The surface this binder covers has two main parts. One is an apolar ridge along an early helix of the target, built from Val7, Phe10, Leu11, Val13, Ala14 and Met15. The other is a more polar, mostly acidic helix carrying Glu80, Leu81, Glu83, His84, Glu87, Thr88 and Glu92. Beside them lie strand residues Lys53, Leu55, Ile96, Val98, Ile99 and Arg100, with Glu128 and Asp130 near the end of the chain. The target is ClpS, the ATP-dependent Clp protease adapter protein, from a Caldilineaceae bacterium. ClpS proteins hand certain substrates to the Clp protease for degradation.

Everything below, structures and outcomes alike, was computed; nothing was measured in a lab.

Target sequence: MVERMDVETFLSVAMNQDDPAAAVTVPGPDIATADPEVVTDRPPADVTAPLYKVLIHNDDVTPLDYVIRILRRIFMLSQELAEHVAETAHNEEVAIVVIRPRPEAEKLVGAARLQSRADGYPLTFSLEPDE

The binder is a 94-residue helical minibinder.

Starting design: GREAAKEAIRRLIEPYVRGVPGRTPAWPRIVERFVEENLRLLERLGLPPERVLPVLLRNPALARAFGELFADPEAVNFFAQFLDILSYPRRRAQ

Structure prediction before any mutation:
Amino acid sequence: MVERMDVETFLSVAMNQDDPAAAVTVPGPDIATADPEVVTDRPPADVTAPLYKVLIHNDDVTPLDYVIRILRRIFMLSQELAEHVAETAHNEEVAIVVIRPRPEAEKLVGAARLQSRADGYPLTFSLEPDE
Amino acid sequence: GREAAKEAIRRLIEPYVRGVPGRTPAWPRIVERFVEENLRLLERLGLPPERVLPVLLRNPALARAFGELFADPEAVNFFAQFLDILSYPRRRAQ
Repeated sequence: MVERMDVETFLSVAMNQDDPAAAVTVPGPDIATADPEVVTDRPPADVTAPLYKVLIHNDDVTPLDYVIRILRRIFMLSQELAEHVAETAHNEEVAIVVIRPRPEAEKLVGAARLQSRADGYPLTFSLEPDE
Repeated sequence: GREAAKEAIRRLIEPYVRGVPGRTPAWPRIVERFVEENLRLLERLGLPPERVLPVLLRNPALARAFGELFADPEAVNFFAQFLDILSYPRRRAQ
């Protein structure tokens, strides 16, 4: 029951379309990545940091079920979203996985590359700015 | 009724869903999961979907904060990822 955003405050903002609530300008507590082992449930990173799209690319070697496992284990996608992303990459050559600040996106991609290479697969990821 | 509320949610998200590449077999189930879970949350909060969802769809940071109201961490992640997928095709600059 930690103070996630007050529901009434959130709804007040959401129902007032003239107030862009996400204009968080506070360069708030810089607690990003002080402990890289910590699960992502830490307080949110600086919301003003530039975001990057993590893209996964099709290849004809990596089995689909392996891609799904990487997406679930490293990117923490639900089973059905991992299936969707993997199949989209297969059918469309590329799919969006997540959108994260660059340091986090790089860590996720690095972990996924390292694991896939250790498992003998050429699974490929790229980053592009989320504008 | 409830079916009408689900249909309203589907209609509200349709322009965003239409922009997503790929027609995977899982996609209809994913969309329906989003519809159902958002309806349940909005019903629990006493909020009309037709007033809330348009704001969330235009404001990703608010939408992510809203998604944290799901009790199940897996549902929170599902919501966040669904929004990431919806934003990808149309968020490139220019």

In the starting model, binder residues Leu47, Leu56, Leu62, Phe66 and Leu69 covered the apolar ridge. Arg29 and Arg33 paired with target Glu83 and Glu80, and Thr24 hydrogen-bonded to target His84. On the binder's last helix, Phe78, Gln81, Asp84, Tyr88 and Arg91 reached Leu77, Leu81, the strands and Asp130. Each design below changed one or two residues of the best design so far.

**R91Y**

Arg91 sits near the end of the binder's last helix, where it formed a salt bridge with target Asp130. The substitution put a neutral aromatic ring there. This design ranked worse than the starting one, which stayed the best design so far. The model did not settle on a trustworthy placement, so there are no new contacts to read. One inference is that a position with charged target neighbors is poorly served by an uncharged ring.

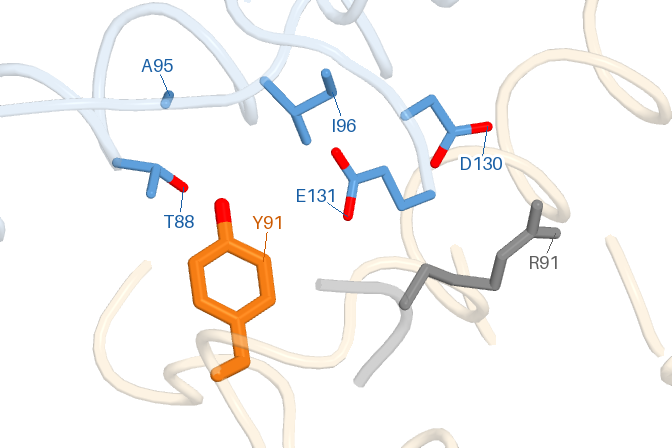
Close-up of R91Y laid onto the earlier design's pose, with the old side chain in gray, the new one in orange and target residues Thr88, Ala95, Ile96, Asp130 and Glu131 in blue. Each close-up shows one of several predicted models, with close polar atoms joined by dashes; the description keeps to bonds found in a majority of the models.

**N77D**

Asn77 opens the last helix and only grazed target Met76. The substitution kept nearly the same size but swapped a neutral amide for a negative charge. It was expected to reduce affinity by a large margin, and the best design so far was unchanged. No reliable pose came out of the model. Since size hardly changed, the added charge is the likeliest cause, though the slight contact with Met76 does not explain so large a drop.

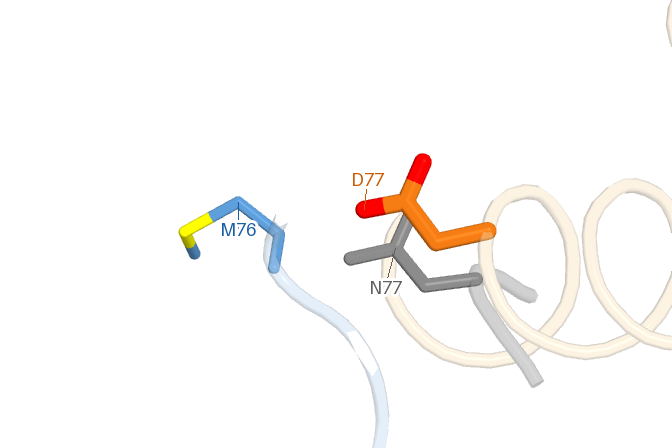
Close-up of N77D, with target residue Met76.

**G22S and F70H**

Two substitutions were made together. Gly22, in the loop before helix 2, lightly touched target Glu92. Phe70, in a loop after helix 4, had no lasting contact with the target. The pair ranked better than the starting design and became the best design so far. Neither Ser22 nor His70 held a stable contact with the target in the new model, so the contacts do not explain the gain. Nor can it be assigned to one of the two. Both changes did make the binder more polar.

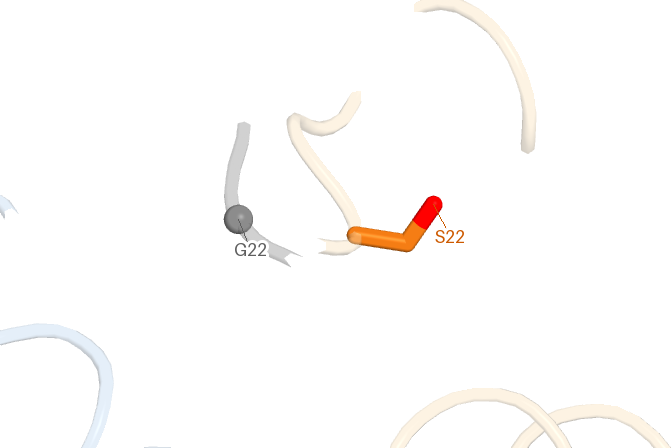
Close-up of G22S, with the old binder laid onto the new pose; no target residue is close enough to be drawn.

**S87A**

Ser87, on the last helix, brushed against target Ile99. The substitution removed its hydroxyl and changed little else. The result was a far poorer predicted binder, so the best design so far still carried Ser87. The model gave no dependable pose to compare. The lost polarity is the obvious suspect, but no recorded hydrogen bond from Ser87 to the target accounts for the result.

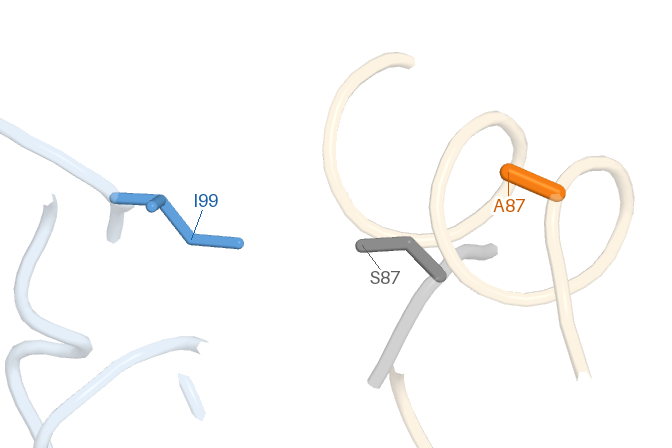
Close-up of S87A laid onto the earlier design's pose, with target residue Ile99.

**R11E and N77D**

This design paired a charge reversal on helix 1 with the Asp77 substitution already seen alone. Arg11 had no stable contact with the target. Asn77 now made a hydrogen bond to the backbone of target Met76. Together they ranked far worse, and neither was kept. Again the placement was too uncertain to yield contacts. N77D alone had already ranked far worse in the starting design, so a negative charge at position 77 may be enough to explain this. What R11E added is unknown.

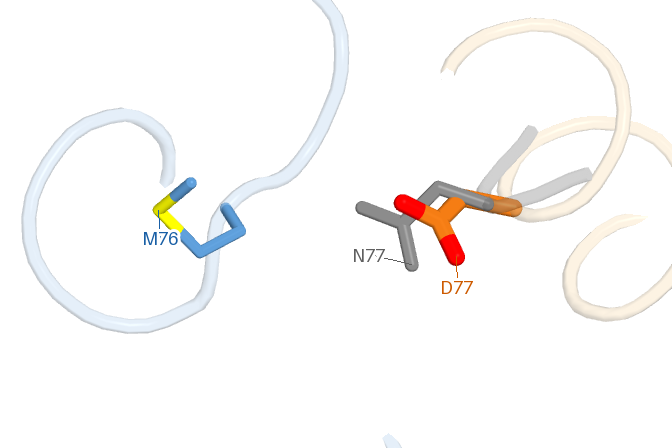
Close-up of N77D laid onto the earlier design's pose, with target residue Met76.

**R33I**

Arg33, on helix 2, formed a salt bridge with target Glu80. Isoleucine is apolar and cannot make one. The substitution was expected to reduce affinity greatly, and Arg33 stayed in the best design so far. No confident arrangement was found for the variant. The simplest inference is charge: the change left acidic Glu80 without its positive partner.

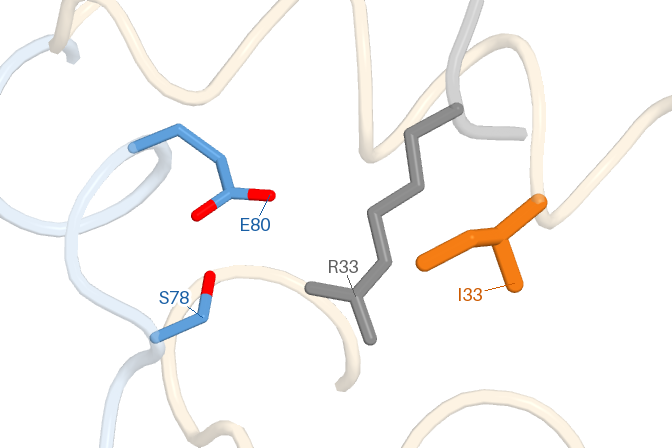
Close-up of R33I laid onto the earlier design's pose, with target residues Ser78 and Glu80.

**Y88F**

Tyr88, on the last helix, lay against target Lys53, Leu55 and Ile96. Phenylalanine keeps the ring and drops only the hydroxyl. Even so, this design ranked far worse, and the best design so far kept its tyrosine. The modelled position of the variant was not reliable. Because the ring was retained, the missing polar group is the natural suspect. No hydrogen bond from Tyr88 to the target had been recorded, however, so the contacts leave the size of the drop unexplained.

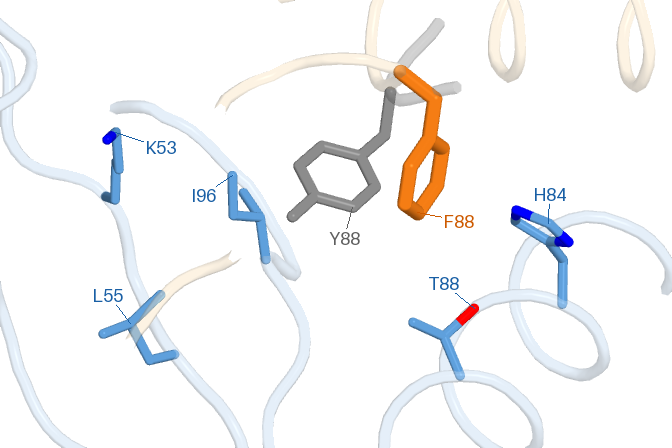
Close-up of Y88F, with target residues Lys53, Leu55, His84, Thr88 and Ile96.

**N38T and R91E**

Asn38, on helix 2, had no stable contact with the target. Arg91 lay against target Asp130 and formed a salt bridge with it, and R91E reversed that charge. The pair was a better predicted binder and became the best design so far. Neither Thr38 nor Glu91 held a lasting target contact. The neighboring Arg92 gained a salt bridge with target Glu128, while Asn77 lost its hydrogen bond to the Met76 backbone. The new Arg92 pairing may have offset the one lost at position 91, but the two substitutions were never separated.

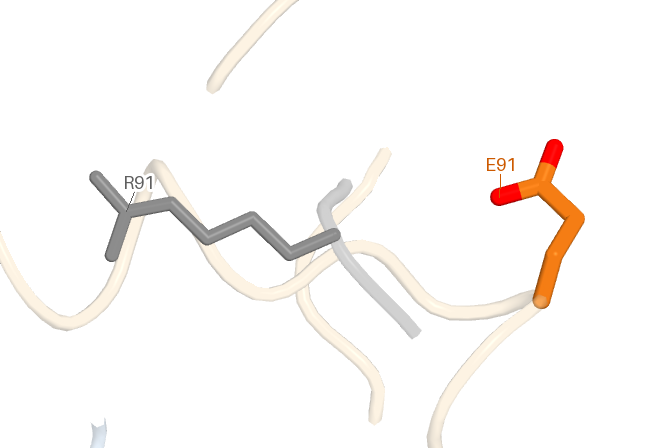
Close-up of R91E, with the old binder laid onto the new pose; no target residue is close enough to be drawn.

**V20R and R51E**

Val20, in the loop after helix 1, skimmed target His84. Arg51, on helix 3, did the same with target Met15. Both substitutions changed the charge. The design ranked worse than the best design so far and was set aside. Arg20 and Glu51 had no stable contact with the target, and Arg92 lost its salt bridge with target Glu128. That lost charge pair may have contributed, but the separate effects of the two substitutions cannot be told apart.

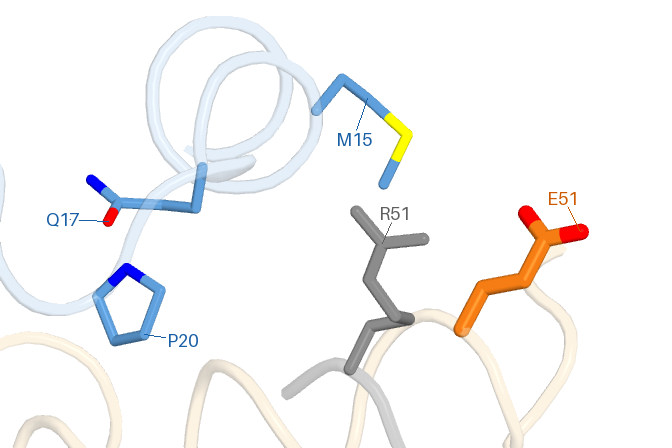
Close-up of R51E, with target residues Met15, Gln17 and Pro20.

**R44Y and F66W**

Arg44, near the end of helix 2, just reached target Arg4. Phe66, on helix 4, had no lasting contact in the current model, although it had touched target Phe10 in the starting one. With both substitutions the design ranked far worse, and neither was carried forward. Tyr44 made no stable contact, while Trp66 did lie against Phe10. Leu69 also reached Phe10, and Gln81 gained a hydrogen bond to the backbone of target Phe75 but lost its packing on Leu81. Most of these changes look favorable, so the contacts do not explain the outcome.

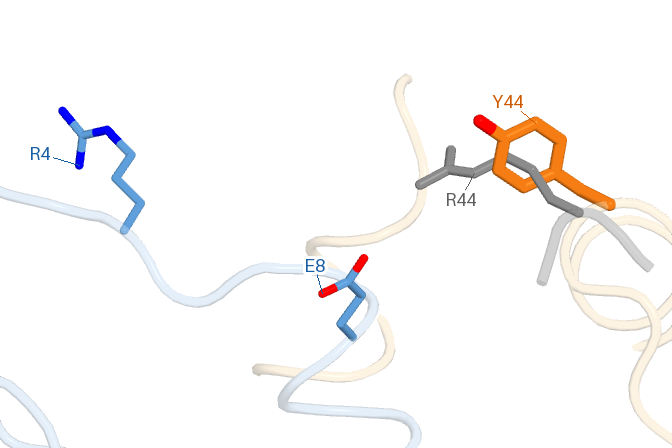
Close-up of R44Y, with target residues Arg4 and Glu8.

**L45Y and D84F**

Leu45, at the end of helix 2, had no stable target contact. Asp84, on the last helix, was far busier: it lay against target Val98 and Ile99, hydrogen-bonded to the backbone of Ile99 and formed a salt bridge with Arg100. Replacing both residues gave a far poorer predicted binder, and the best design so far stood. The model offered no pose worth reading. Phenylalanine can make neither the salt bridge nor the hydrogen bond of Asp84, which probably mattered, though L45Y may have added to the loss.

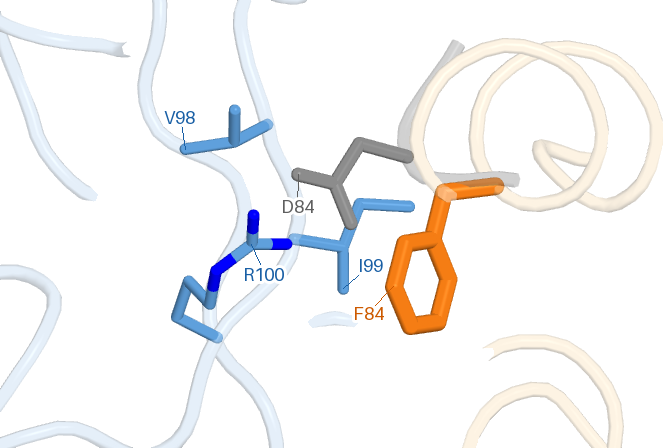
Close-up of D84F, with target residues Val98, Ile99 and Arg100.

**I85V and S87M**

Both residues are on the last helix. Ile85 lightly touched target Leu81, His84, Val85 and Ile96, and Ser87 did likewise with Lys53, Ile96 and Ile99. The double substitution was expected to reduce affinity by a wide margin, and the best design so far kept both original residues. No trustworthy pose was produced. Methionine, like the alanine tried earlier, lacks the serine hydroxyl, so lost polarity at position 87 is a reasonable suspect. The share due to I85V is unknown.

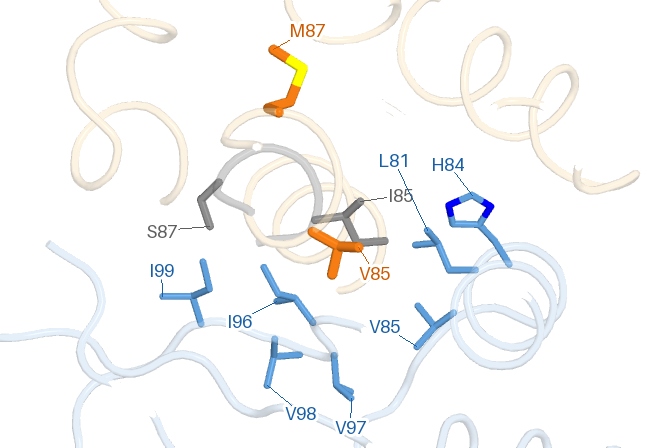
Close-up of I85V and S87M, with target residues Leu81, His84, Val85, Ile96, Val97, Val98 and Ile99.

**P89G**

Pro89 lies toward the end of the last helix and had no stable contact with the target. This single substitution ranked better and became the best design so far. Gly89 did not touch the target either, but the binder shifted on the surface. Glu91 now formed a salt bridge with target Lys53, though it also sat near Asp130, which has the same charge. Ala26 came to rest against target Glu80, and Arg92 lost its pairing with Glu128. The new Glu91 to Lys53 attraction is a plausible contributor to the gain.

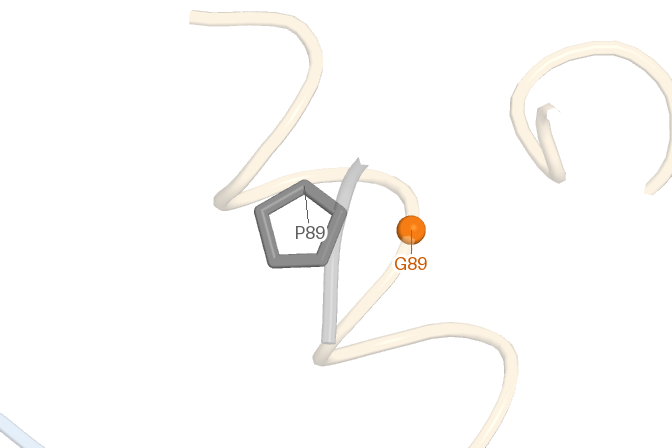
Close-up of P89G; no target residue is close enough to be drawn.

**E68Q and L69Q**

Both positions are on helix 4. Glu68 had no lasting target contact, and Leu69 only grazed target Val7. With glutamine at both, the design ranked about level with the best design so far, which was retained. Neither glutamine held a stable contact. Ala26 no longer rested on target Glu80, nor Leu62 on target Ala14. Since the original side chains were barely engaged, it is plausible that little was lost by replacing them.

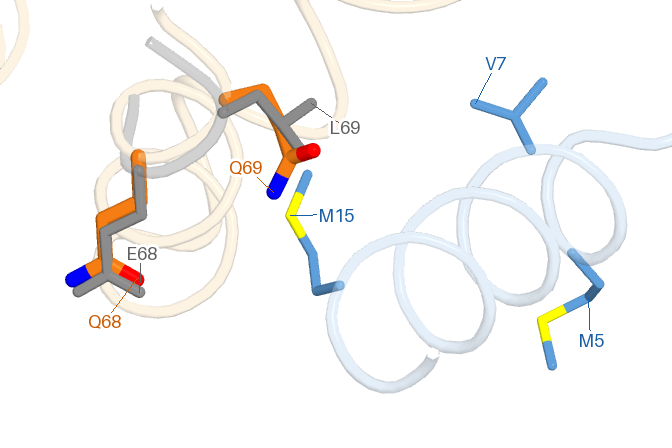
Close-up of E68Q and L69Q, with target residues Met5, Val7 and Met15.

**L62Y and D84W**

Leu62, on helix 4, lay against target Phe10 and Ala14. Asp84 still had its packing on Val98 and Ile99, its hydrogen bond to the Ile99 backbone and its salt bridge with Arg100. The double substitution ranked far worse and was not kept. The binder shifted: Tyr62 held only Phe10, and Trp84 lay against Ile99 and Asp130. Val55 and Ala65 gained apolar contacts on the ridge, but Tyr88 lost Leu55 and Glu91 lost Lys53. Tryptophan, like phenylalanine before it, cannot replace the charge of Asp84. That is a likely factor, but not one isolated from L62Y.

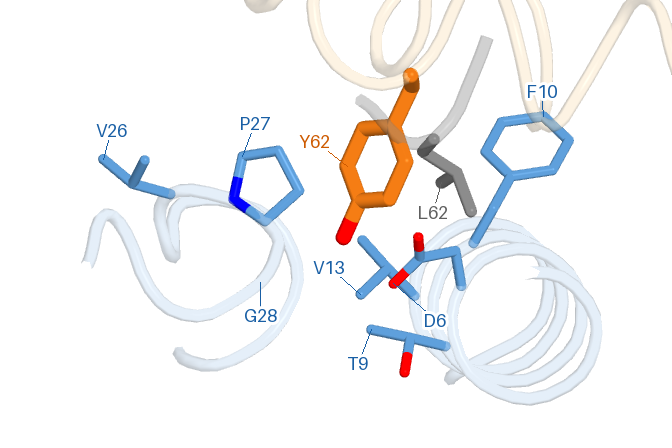
Close-up of L62Y, with target residues Asp6, Thr9, Phe10, Val13, Val26, Pro27 and Gly28.

**F66M and Q81M**

Phe66 just brushed target Phe10. Gln81, on the last helix, made a hydrogen bond to the backbone of target Phe75 and lay against Leu77 and Val98. Together the two methionines made a far poorer predicted binder, and the best design so far was unchanged. Met66 lost its light contact. Met81 covered more apolar surface, touching Met76, Leu77, Leu81 and Val98, but it could not make the hydrogen bond. The extra apolar contact evidently did not compensate in the prediction, and the lost polar group may be why. The part played by F66M remains open.

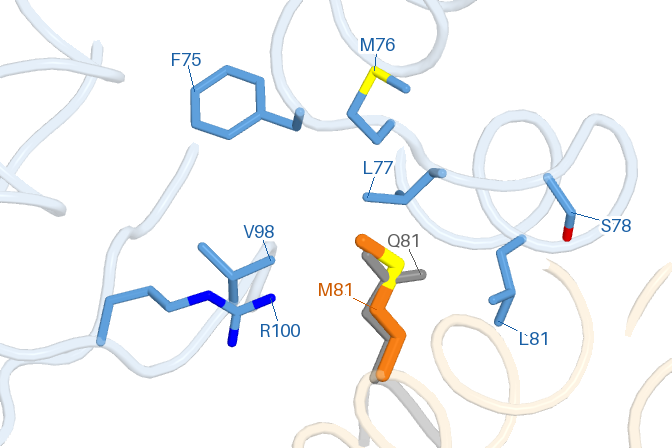
Close-up of Q81M, with target residues Phe75, Met76, Leu77, Ser78, Leu81, Val98 and Arg100.

**S22G and L62F**

One substitution returned position 22 to the glycine of the starting design, and the other enlarged Leu62. Ser22 lightly touched target His84, Thr88 and Glu92, while Leu62 lay against Phe10 and Ala14. The pair ranked worse, so Ser22 and Leu62 both stayed. Gly22 and Phe62 touched the same target residues as before. The differences lay elsewhere: Arg29 lost its salt bridge with target Glu83, and Ala26 lost its contact with Glu80. The missing charge pair may have contributed, but neither substitution can be singled out.

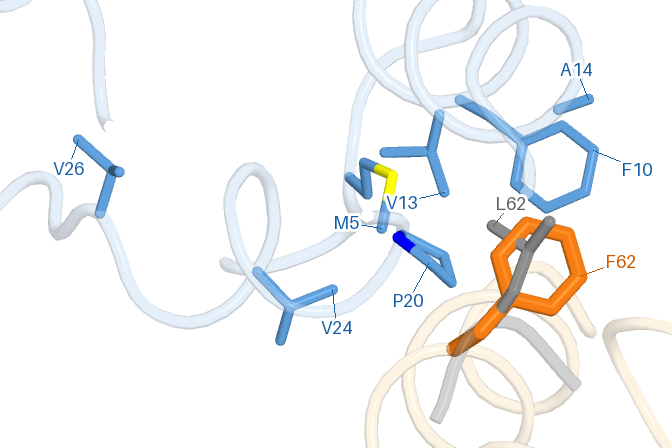
Close-up of L62F, with target residues Met5, Phe10, Val13, Ala14, Pro20, Val24 and Val26.

**T24L**

Thr24, in the loop leading into helix 2, hydrogen-bonded to target His84 and lay against His84 and Glu87. Leucine is larger and entirely apolar. The substitution was expected to reduce affinity, and the best design so far kept its threonine. Leu24 touched Glu83, His84 and Glu87, but without the hydrogen bond. The binder also shifted, and Arg29 lost its salt bridge with Glu83. A polar side chain probably suits these charged and polar neighbors better than an apolar one.

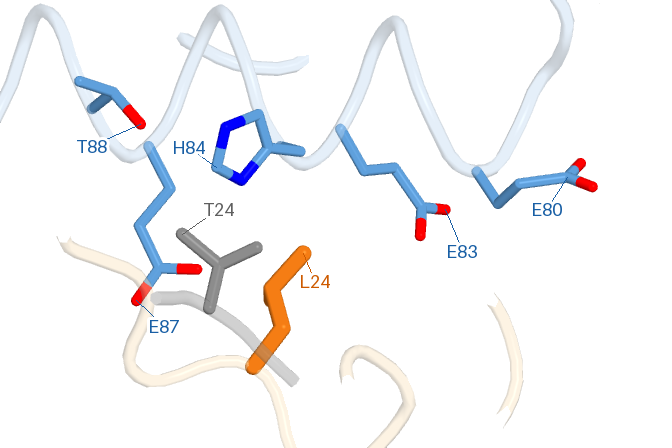
Close-up of T24L, with target residues Glu80, Glu83, His84, Glu87 and Thr88.

**G19L**

Gly19 sits at the end of helix 1 and had no stable contact with the target. This substitution ranked better and became the best design so far. Leu19 did not reach the target either. The recorded change was nearby, where Ser22 gained a hydrogen bond to target Thr88. That extra polar contact fits the improvement, though how Leu19 brought it about is not shown.

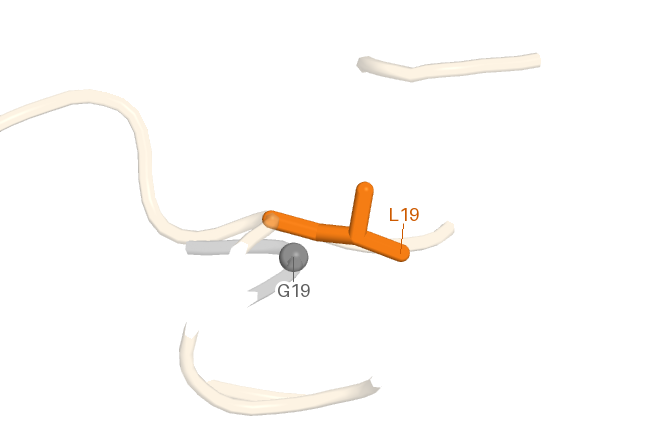
Close-up of G19L; no target residue is close enough to be drawn.

**What this target wants from a binder**

The last design was the best overall, and it ranked far better than the starting one. It carries G19L, G22S, N38T, F70H, P89G and R91E.

Final design: GREAAKEAIRRLIEPYVRLVPSRTPAWPRIVERFVEETLRLLERLGLPPERVLPVLLRNPALARAFGELHADPEAVNFFAQFLDILSYGRERAQ

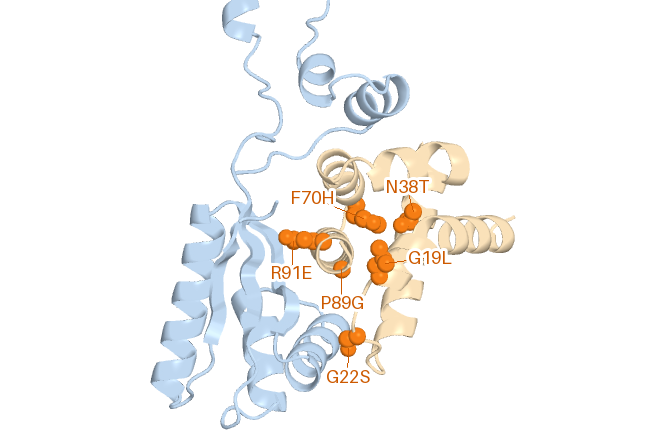
The whole final complex, with the target in pale blue, the binder in pale orange and the side chains that differ from the start as orange spheres.

The predictions favor a binder that does two jobs at once. Against the ridge around target Val7 and Phe10 it needs apolar side chains, supplied in the final model by Leu45, Leu56, Phe66 and Leu69. Precise shape here is less certain. Changes at 45, 62 and 66 appeared only in pairs that ranked worse or far worse, while the pair containing L69Q made almost no difference.

Against the acidic helix, the predictions favor positive charge and small polar groups. Arg33 pairs with Glu80, and losing it was costly. Thr24 hydrogen-bonds to His84, and leucine was a poorer choice there. Ser22 hydrogen-bonds to Thr88 in the final model, although serine was never tested on its own.

The last helix is the least forgiving. Asp84 meets both Arg100 and the Ile99 backbone, and both designs that put an aromatic residue there ranked far worse, each alongside a second change. Gln81 is best kept able to hydrogen-bond to the Phe75 backbone, with the caution that Q81M was also tested in a pair. Tyr88 appears to need its hydroxyl as well as its ring, and Ser87 its small polar side chain, even though the contacts do not show why. Position 77 should stay free of negative charge.

Position 91 calls for more caution. Glutamate arrived there in a favorable pair and now forms a salt bridge with Lys53, yet it sits close to Glu128 and Asp130, which carry the same charge. Tyrosine ranked worse there.

The main thing to avoid is trading a polar or charged contact for apolar bulk: wherever that was tried on this surface, the predictions went against it. The gains from P89G and G19L add a second lesson, that residues not touching the target can still matter, apparently through how the rest of the binder settles.